# Mutations in a minibinder against a NIPSNAP domain-containing protein

The target was a NIPSNAP domain-containing protein from the FCB group.

Target sequence: MITEIRIYKLKENTATEFITVFTEQSLPMMKRWRVNVVDYGFSLIDKESFYLIRSYDSIEQRKESQEAFYGSDEWINGPEKAIMGCIDTYNTSVVDSEKLIITKTVSK

Starting binder sequence: QIFPEDEEFDRDLRELLRMMESGDYSPDELYDKYREVYEKYRRRSGRDARRALSRIYWYLFMN

Predicted structure:
């Protein structure tokens, strides 16, 4: 099992539009596509830095899953334009889930 | 080669990769170029071409 940690650096003044589209369209779509979203949110020290944490069975399954998801008509005709319009840059790290502890998956 | 069955399409896909790897283009410039390539080829080729476009989109913007 692997964990993807993705950071979006958003364009100036796009954070409200981004989170609206993300929560109303991207996140429900990820649920329908059975993407395991571990957590998401804004950086506590940068209101224009957004993190998205997902898990996949393997690097290969991540590639196949994301190619299908982001290449789908549902993505292309839905949230794509709005999401891409908000993102300035992004960075992705993929780590072994065994070496990572995320308290979100443990209810408090 | 990304899509050897169509030399023009393959060339346009490789140019997108070159643009991204150069670091000389903003994300918006790269996305606009991707959209141009997407619109040019989306009806021209079959399922394999759609998969190639999806792979490039993912690599450029969502990898």
């Amino acid at each position: 099992m692997i964990t993807e940690i993705r950071i979006y650096k958003l364009k100036e003044n796009t954070a409200t539009e981004f989170i609206t589209v993300f929560t109303e369209q991207s996140l429900p779509m990820m649920k329908r596509w059975r993407v395991n979203v571990v957590d998401y949110g804004f950086s506590l020290i940068d209101k224009e830095s957004f993190y998205l944490i997902r898990s996949y069975d393997s690097i290969e399954q991540r590639k196949e899953s994301q190619e299908a998801f982001y290449g789908s008509d549902e993505w292309i005709n839905g949230p794509e334009k709005a999401i891409m319009g908000c993102i300035d840059t992004y960075n992705t790290s993929v780590v072994d889930s065994e070496k990572l502890i995320i308290t979100k998956t443990v209810s408090k | 080669q990304i899509f050897p069955e169509d030399e023009e399409f393959d060339r346009d896909l490789r140019e997108l990769l070159r643009m991204m790897e150069s670091g000389d283009y903003s994300p918006d410039e790269l996305y606009d170029k991707y959209r141009e390539v997407y619109e040019k080829y989306r009806r021209r080729s079959g399922r394999d071409a759609r998969r190639a476009l999806s792979r490039i989109y993912w690599y450029l913007f969502m990898n």

All structures and effects on binding described here were predicted by computation, and none was measured.

## Round 1: tyrosine in place of Phe61

With tyrosine in place of Phe61, the binder ranked far lower than the starting design, which remained the incumbent (the best design so far). Phe61, in the binder's third helix, had rested against target Met84, whereas the mutant could not be placed reliably on the target. The added hydroxyl may have been poorly suited to this nonpolar contact.

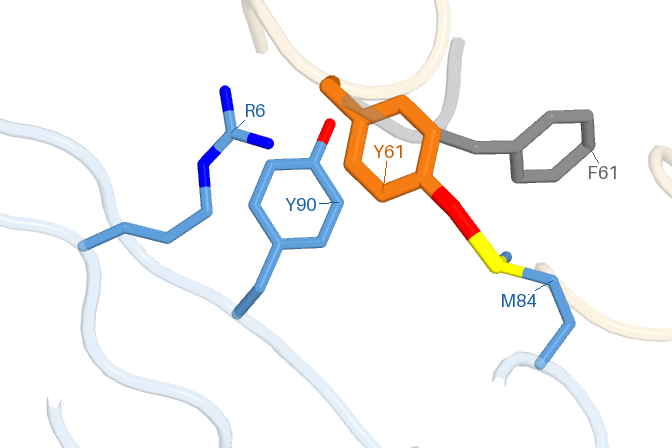
Tyrosine (orange) in place of binder Phe61 (gray), with target Arg6, Met84 and Tyr90 (blue). In every panel, a dashed line is a polar contact in that particular model; the discussion ignores those that don't recur across predictions.

## Round 2: tyrosine in place of Trp58

Tyrosine in place of binder Trp58 had a strongly negative predicted effect. This third-helix tryptophan had lain across target Lys63, Gln66 and Glu67 and hydrogen-bonded to Gln66. No dependable binding mode emerged with tyrosine, whose ring and hydroxyl perhaps fitted that stretch of target helix less well than the indole.

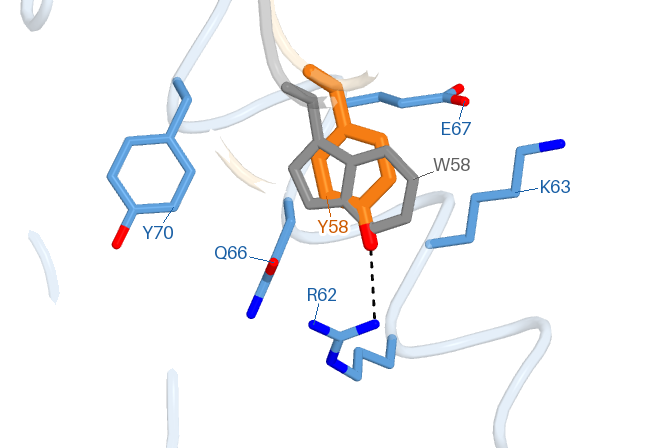
Tyrosine in place of binder Trp58, beside target Lys63, Gln66 and Glu67.

## Round 3: alanine in place of Trp58

A binder with alanine in place of Trp58 was predicted to bind far worse than the incumbent. Its position on the target was again uncertain. A methyl group presumably preserved too little of the packing along target Lys63, Gln66 and Glu67, and it could not supply the hydrogen bond.

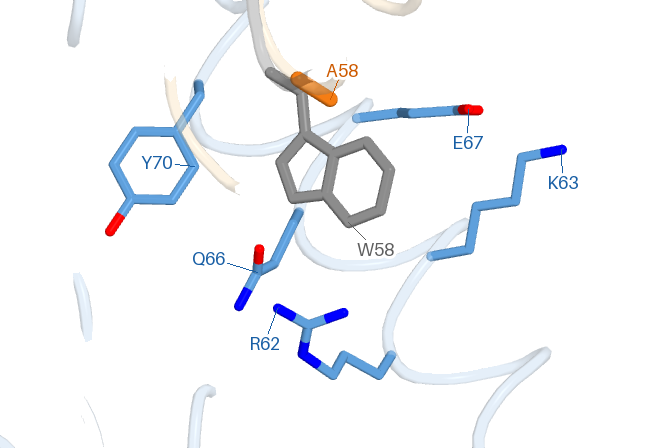
Alanine in place of binder Trp58, beside target Lys63, Gln66 and Glu67.

## Round 4: methionine in place of Asn63

Methionine in place of Asn63, the binder's last residue, ranked far lower. The asparagine had formed backbone hydrogen bonds with Tyr90 and Thr92 on a target strand, and the mutant gave no trustworthy complex. Such bonds need no particular side chain, so the contacts did not explain the decline.

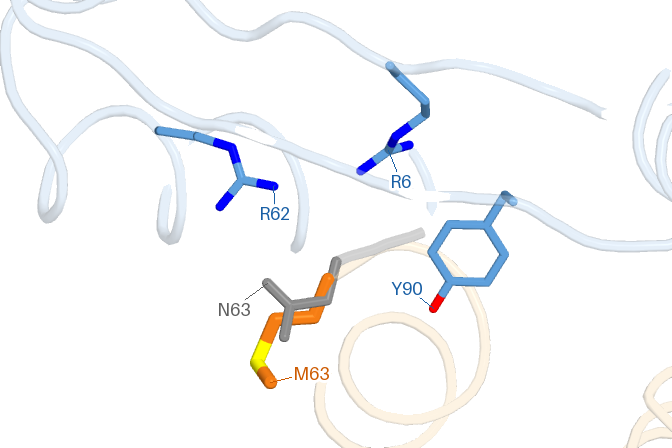
Methionine in place of binder Asn63, with target Arg6, Arg62 and Tyr90.

## Round 5: tryptophan in place of Tyr57

The design with tryptophan in place of Tyr57, in the third helix, was expected to be a weaker binder. Tyrosine had packed against target Tyr70, Trp75 and Glu80 and hydrogen-bonded to Trp75. Tryptophan kept Tyr70 and Glu80 and reached Met84, but lost Trp75.

Elsewhere, binder Arg35 gained a hydrogen bond to the backbone of target Ile76, and binder Tyr38 bonded to target Asp73 and Asn77, while binder Asn63 lost its bonds to the target strand. The bulkier ring may have shifted how the binder sat.

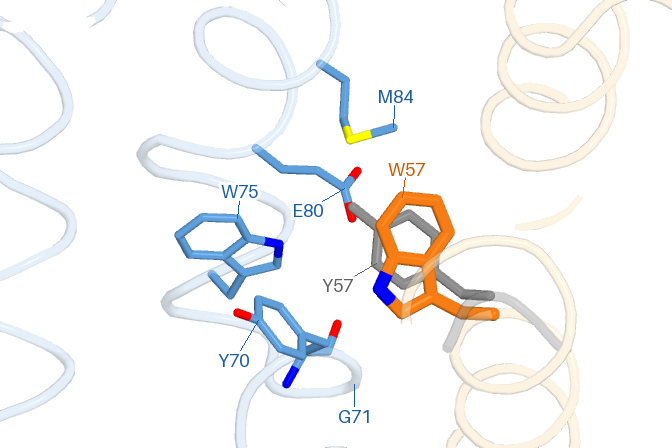
Tryptophan in place of binder Tyr57, among target Tyr70, Trp75, Glu80 and Met84.

## Round 6: isoleucine in place of Met62

Isoleucine in place of binder Met62 ranked higher, and this design became the incumbent. Sitting at the end of the third helix, isoleucine kept methionine's backbone hydrogen bond to target Arg6 and its packing against Tyr70, and added packing against Gln66.

New hydrogen bonds joined binder Ser54 to the backbone of target Glu67 and the backbone of binder Phe61 to target Arg6, although binder Asn63 lost its bonds to target Tyr90 and Thr92. The compact, branched side chain probably let the helix settle more snugly.

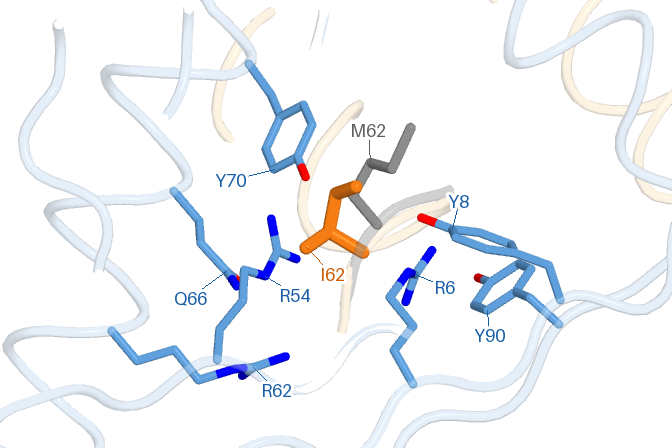
Isoleucine in place of binder Met62, with target Arg6, Gln66 and Tyr70.

## Round 7: tyrosine in place of Phe61

Tyrosine in place of Phe61, now in the binder carrying Ile62, was predicted to bind far worse. Phenylalanine had contacted target Met84 through its ring and Arg6 through its backbone, but the mutant had no well-defined placement. The same result in both backgrounds suggested that the site did not tolerate the hydroxyl's bulk or polarity.

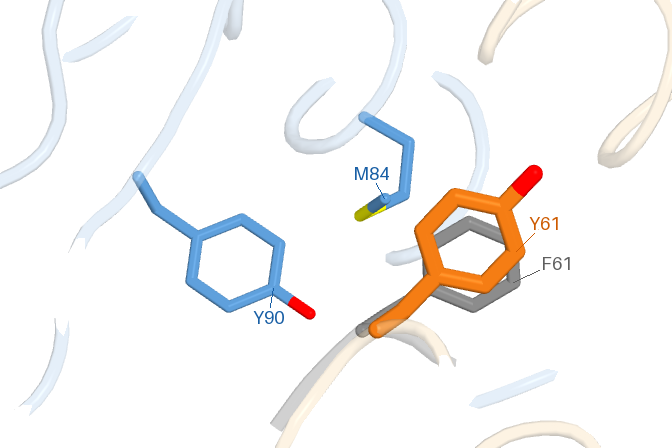
Tyrosine in place of binder Phe61, near target Met84 and Tyr90.

## Round 8: phenylalanine in place of Tyr57

Phenylalanine in place of binder Tyr57 left the ranking essentially unchanged and was not adopted. The ring still lay against target Tyr70 and Glu80, and it gained contact with Met84 while giving up the hydrogen bond to Trp75. Binder Arg55 also gained a salt bridge to target Glu67. The hydroxyl appeared dispensable, or else the new contacts offset its loss.

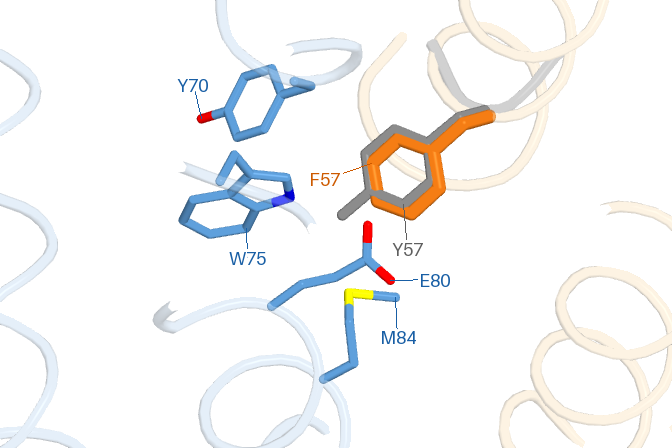
Phenylalanine in place of binder Tyr57, among target Tyr70, Trp75, Glu80 and Met84.

## Round 9: arginine in place of Asn63

The predicted effect of arginine in place of binder Asn63 was roughly neutral, and the incumbent stood. By this stage the asparagine only grazed target Arg62 and Thr92. Arginine made a backbone hydrogen bond to Thr92, while binder Ser54 lost its bond to target Glu67, an exchange that may have been about even.

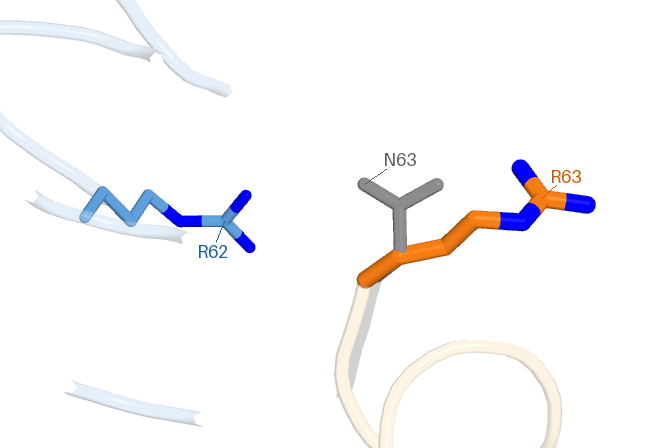
Arginine in place of binder Asn63, near target Arg62.

## Round 10: phenylalanine in place of Tyr31

With phenylalanine in place of Tyr31, in its second helix, the binder ranked far below the incumbent. Tyrosine had packed against target Glu80 and Met84 and hydrogen-bonded to Glu80. Removing only the hydroxyl left no credible bound arrangement, which suggested that the bond to this acidic residue mattered.

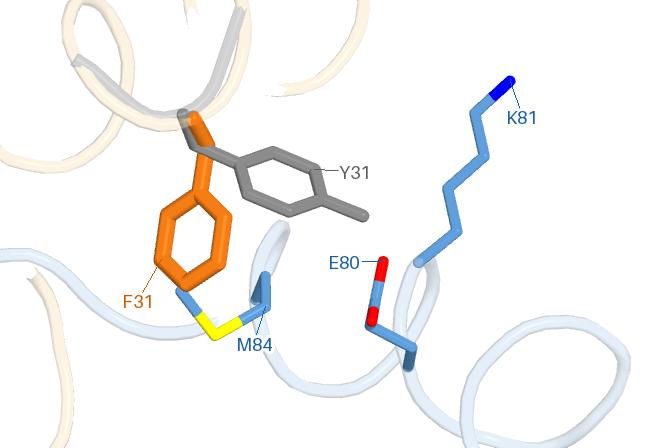
Phenylalanine in place of binder Tyr31, overlaid on the earlier design's pose, with target Glu80, Lys81 and Met84.

## Round 11: aspartate in place of Tyr31

Aspartate in place of binder Tyr31 was expected to give a much weaker binder. The modelled complex was too uncertain to assign contacts. Aspartate lacked the ring that had covered target Glu80 and Met84, and it probably set a negative charge near Glu80 where a hydrogen-bond donor had been.

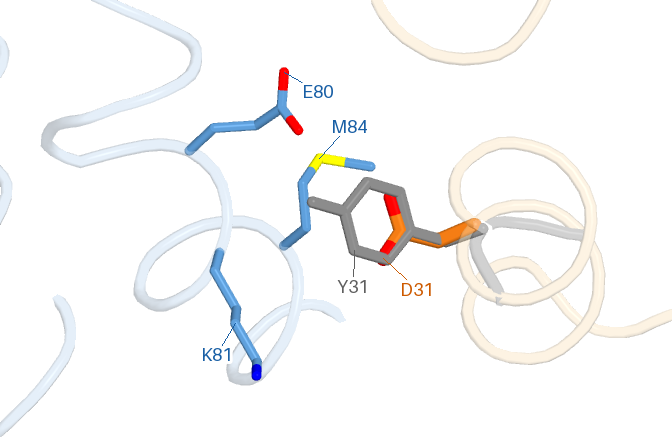
Aspartate in place of binder Tyr31, overlaid on the earlier design's pose, with target Glu80, Lys81 and Met84.

## Round 12: lysine in place of Arg50

Lysine in place of Arg50, in the binder's third helix, ranked about level with the incumbent and was not kept. Both residues formed a salt bridge with target Asp73, so either positively charged group seemed adequate.

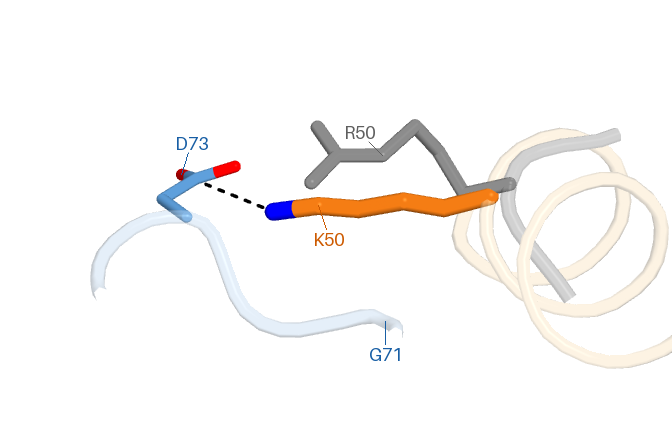
Lysine in place of binder Arg50, with target Gly71 and Asp73.

## Round 13: tyrosine in place of Ile62

For tyrosine in place of binder Ile62, the predicted effect was large and negative. Tyrosine retained the contacts with target Arg6 and Tyr70, but left Gln66 to pack against Trp75 and Met84 and hydrogen-bond to Trp75. Binder Tyr57 gained packing against target Trp75 and a hydrogen bond to Glu80.

However, the hydrogen bonds from binder Ser54 and Phe61 that had arrived with isoleucine disappeared. The large ring may have displaced the helix, at a cost that its new contacts did not repay.

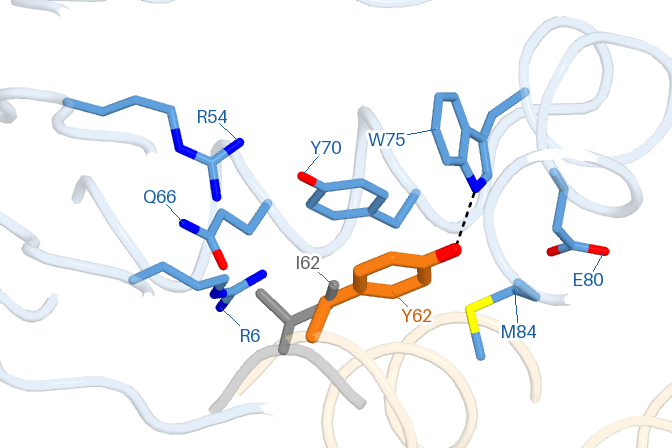
Tyrosine in place of binder Ile62, with target Arg6, Gln66, Tyr70, Trp75 and Met84.

## Round 14: methionine in place of Tyr57

The binder with methionine in place of Tyr57 was predicted to bind much worse. Methionine packed only against target Glu80, losing Tyr70 and the hydrogen bond to Trp75. Binder Ser54 and Phe61 also lost their hydrogen bonds, although binder Tyr38 gained bonds to target Asp73 and Asn77. Taken with the tryptophan and phenylalanine results, this pointed to a preference for a single aromatic ring against target Tyr70.

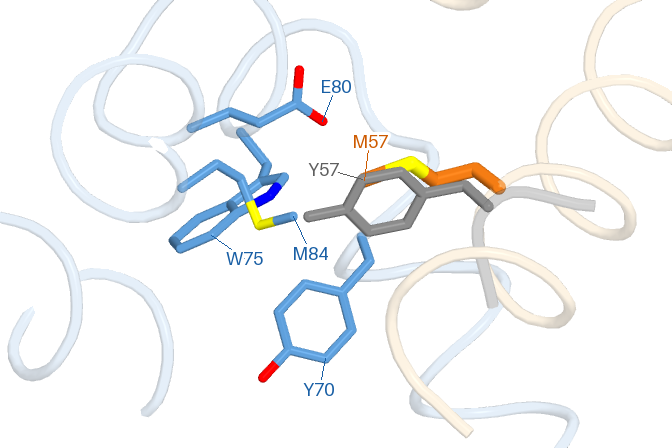
Methionine in place of binder Tyr57, among target Tyr70, Trp75, Glu80 and Met84.

## Round 15: alanine in place of Ser54

Alanine in place of binder Ser54 had a positive predicted effect and was carried forward with Ile62. Serine had hydrogen-bonded to the backbone of target Glu67, whereas alanine merely brushed Glu67 and Gly71, so the contacts did not account for the gain. Alanine's greater helix propensity may have steadied the binder's third helix.

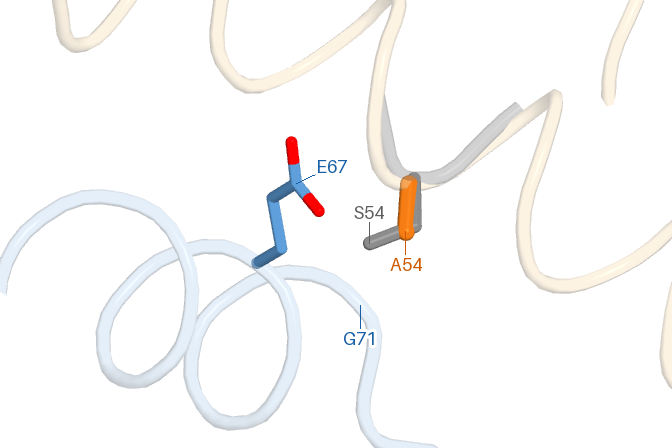
Alanine in place of binder Ser54, facing target Glu67 and Gly71.

## Round 16: arginine in place of Tyr38

With arginine in place of Tyr38, in the second helix, the design was expected to be a stronger binder and became the incumbent. Arginine preserved tyrosine's packing against target Ile76 and added a salt bridge to Glu80. Binder Arg35 lost its own bridge to that glutamate and lay near the like charge of target Lys81. Combining packing and charge pairing in one side chain apparently outweighed that cost.

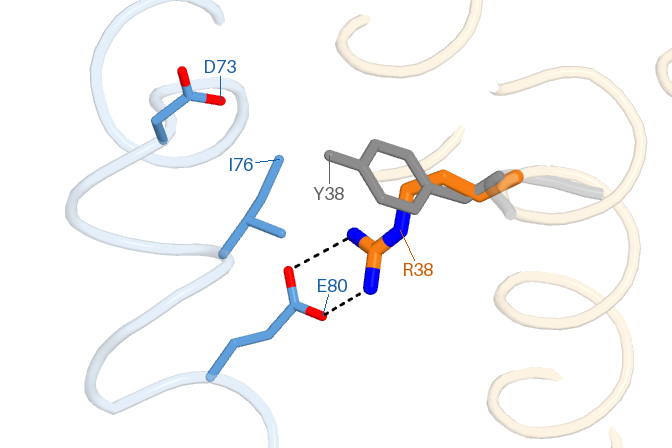
Arginine in place of binder Tyr38, with target Asp73, Ile76 and Glu80.

## Round 17: lysine in place of Arg55

Lysine in place of binder Arg55 made little difference to predicted binding, and arginine was retained. From the third helix, lysine maintained the salt bridge to target Glu67 without arginine's packing against it. That packing therefore seemed to contribute little.

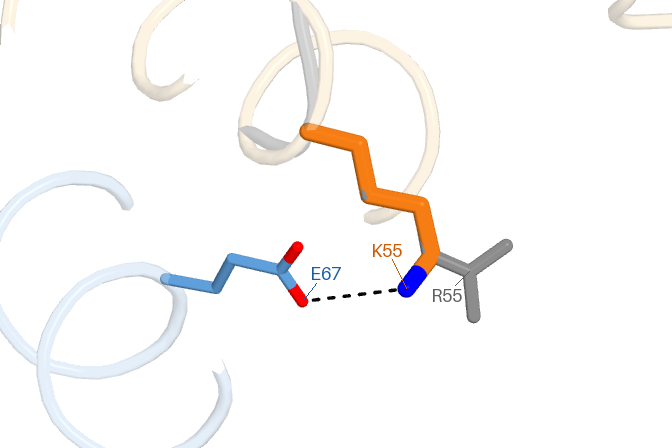
Lysine in place of binder Arg55, beside target Glu67.

## Round 18: valine in place of Trp58

Valine in place of binder Trp58 ranked about the same as the incumbent and did not replace it. Valine packed against target Gln66, Glu67 and, newly, Tyr70, but lacked the Lys63 contact and the hydrogen bond to Gln66. Binder Ala54 gained packing against target Glu67, binder Ile62 shifted its packing from target Gln66 to Arg6, and binder Asn63 hydrogen-bonded to target Arg62.

These adjustments may have compensated for the missing indole. Tyrosine and alanine had been tried here only in the starting design, so the tolerance could have reflected valine itself or the intervening mutations.

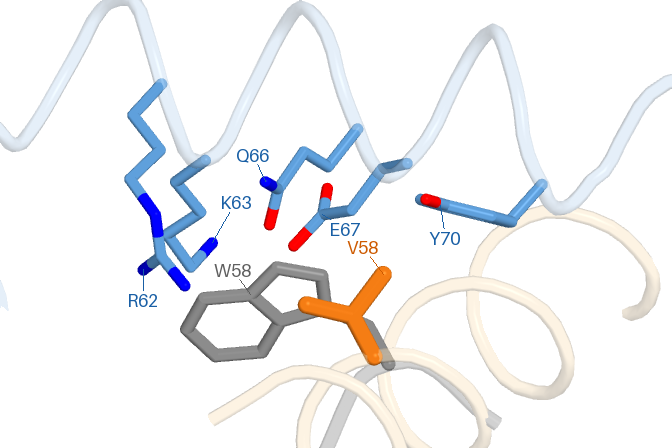
Valine in place of binder Trp58, with target Lys63, Gln66, Glu67 and Tyr70.

## The final design

The best design overall carried isoleucine in place of Met62, alanine in place of Ser54 and arginine in place of Tyr38. It ranked far higher than the starting design, and its interface was predicted with confidence.

Final binder sequence: QIFPEDEEFDRDLRELLRMMESGDYSPDELYDKYREVREKYRRRSGRDARRALARIYWYLFIN

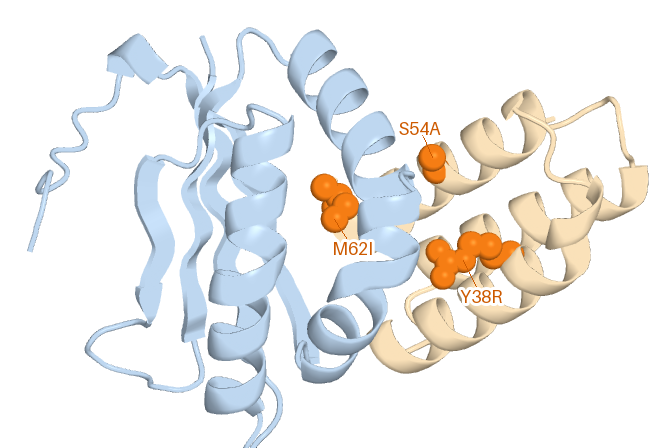
The final complex, with the target in pale blue, the binder in pale orange and the side chains that differ from the start as orange spheres.

## What the predictions favored against this target

The predictions favored closely fitted aromatic and nonpolar side chains against the target's helices. Binder position 31 needed tyrosine, apparently for both its ring and its hydroxyl bond to target Glu80. Position 61 favored phenylalanine against target Met84, while position 57 accepted either residue against target Tyr70. Isoleucine was the best residue tried at binder position 62, and alanine outranked serine at 54. Position 58 was served by tryptophan along target Gln66 and Glu67, or by valine in the final background.

Around this core, the favored design paired opposite charges. Arginine at binder position 38 met target Glu80, and arginine or lysine at 50 and 55 met target Asp73 and Glu67, respectively. Binder Asp28, never varied, paired with target Lys11. The backbone of binder residues 60 to 62 completed the interface with hydrogen bonds to target Arg6, Arg62, Tyr90 and Thr92.

The binder changes to avoid, according to the predictions, were phenylalanine or aspartate at 31, tryptophan or methionine at 57, and tyrosine at 61 or 62. Tyrosine or alanine at 58 and methionine at 63 were also disfavored, at least in the starting design.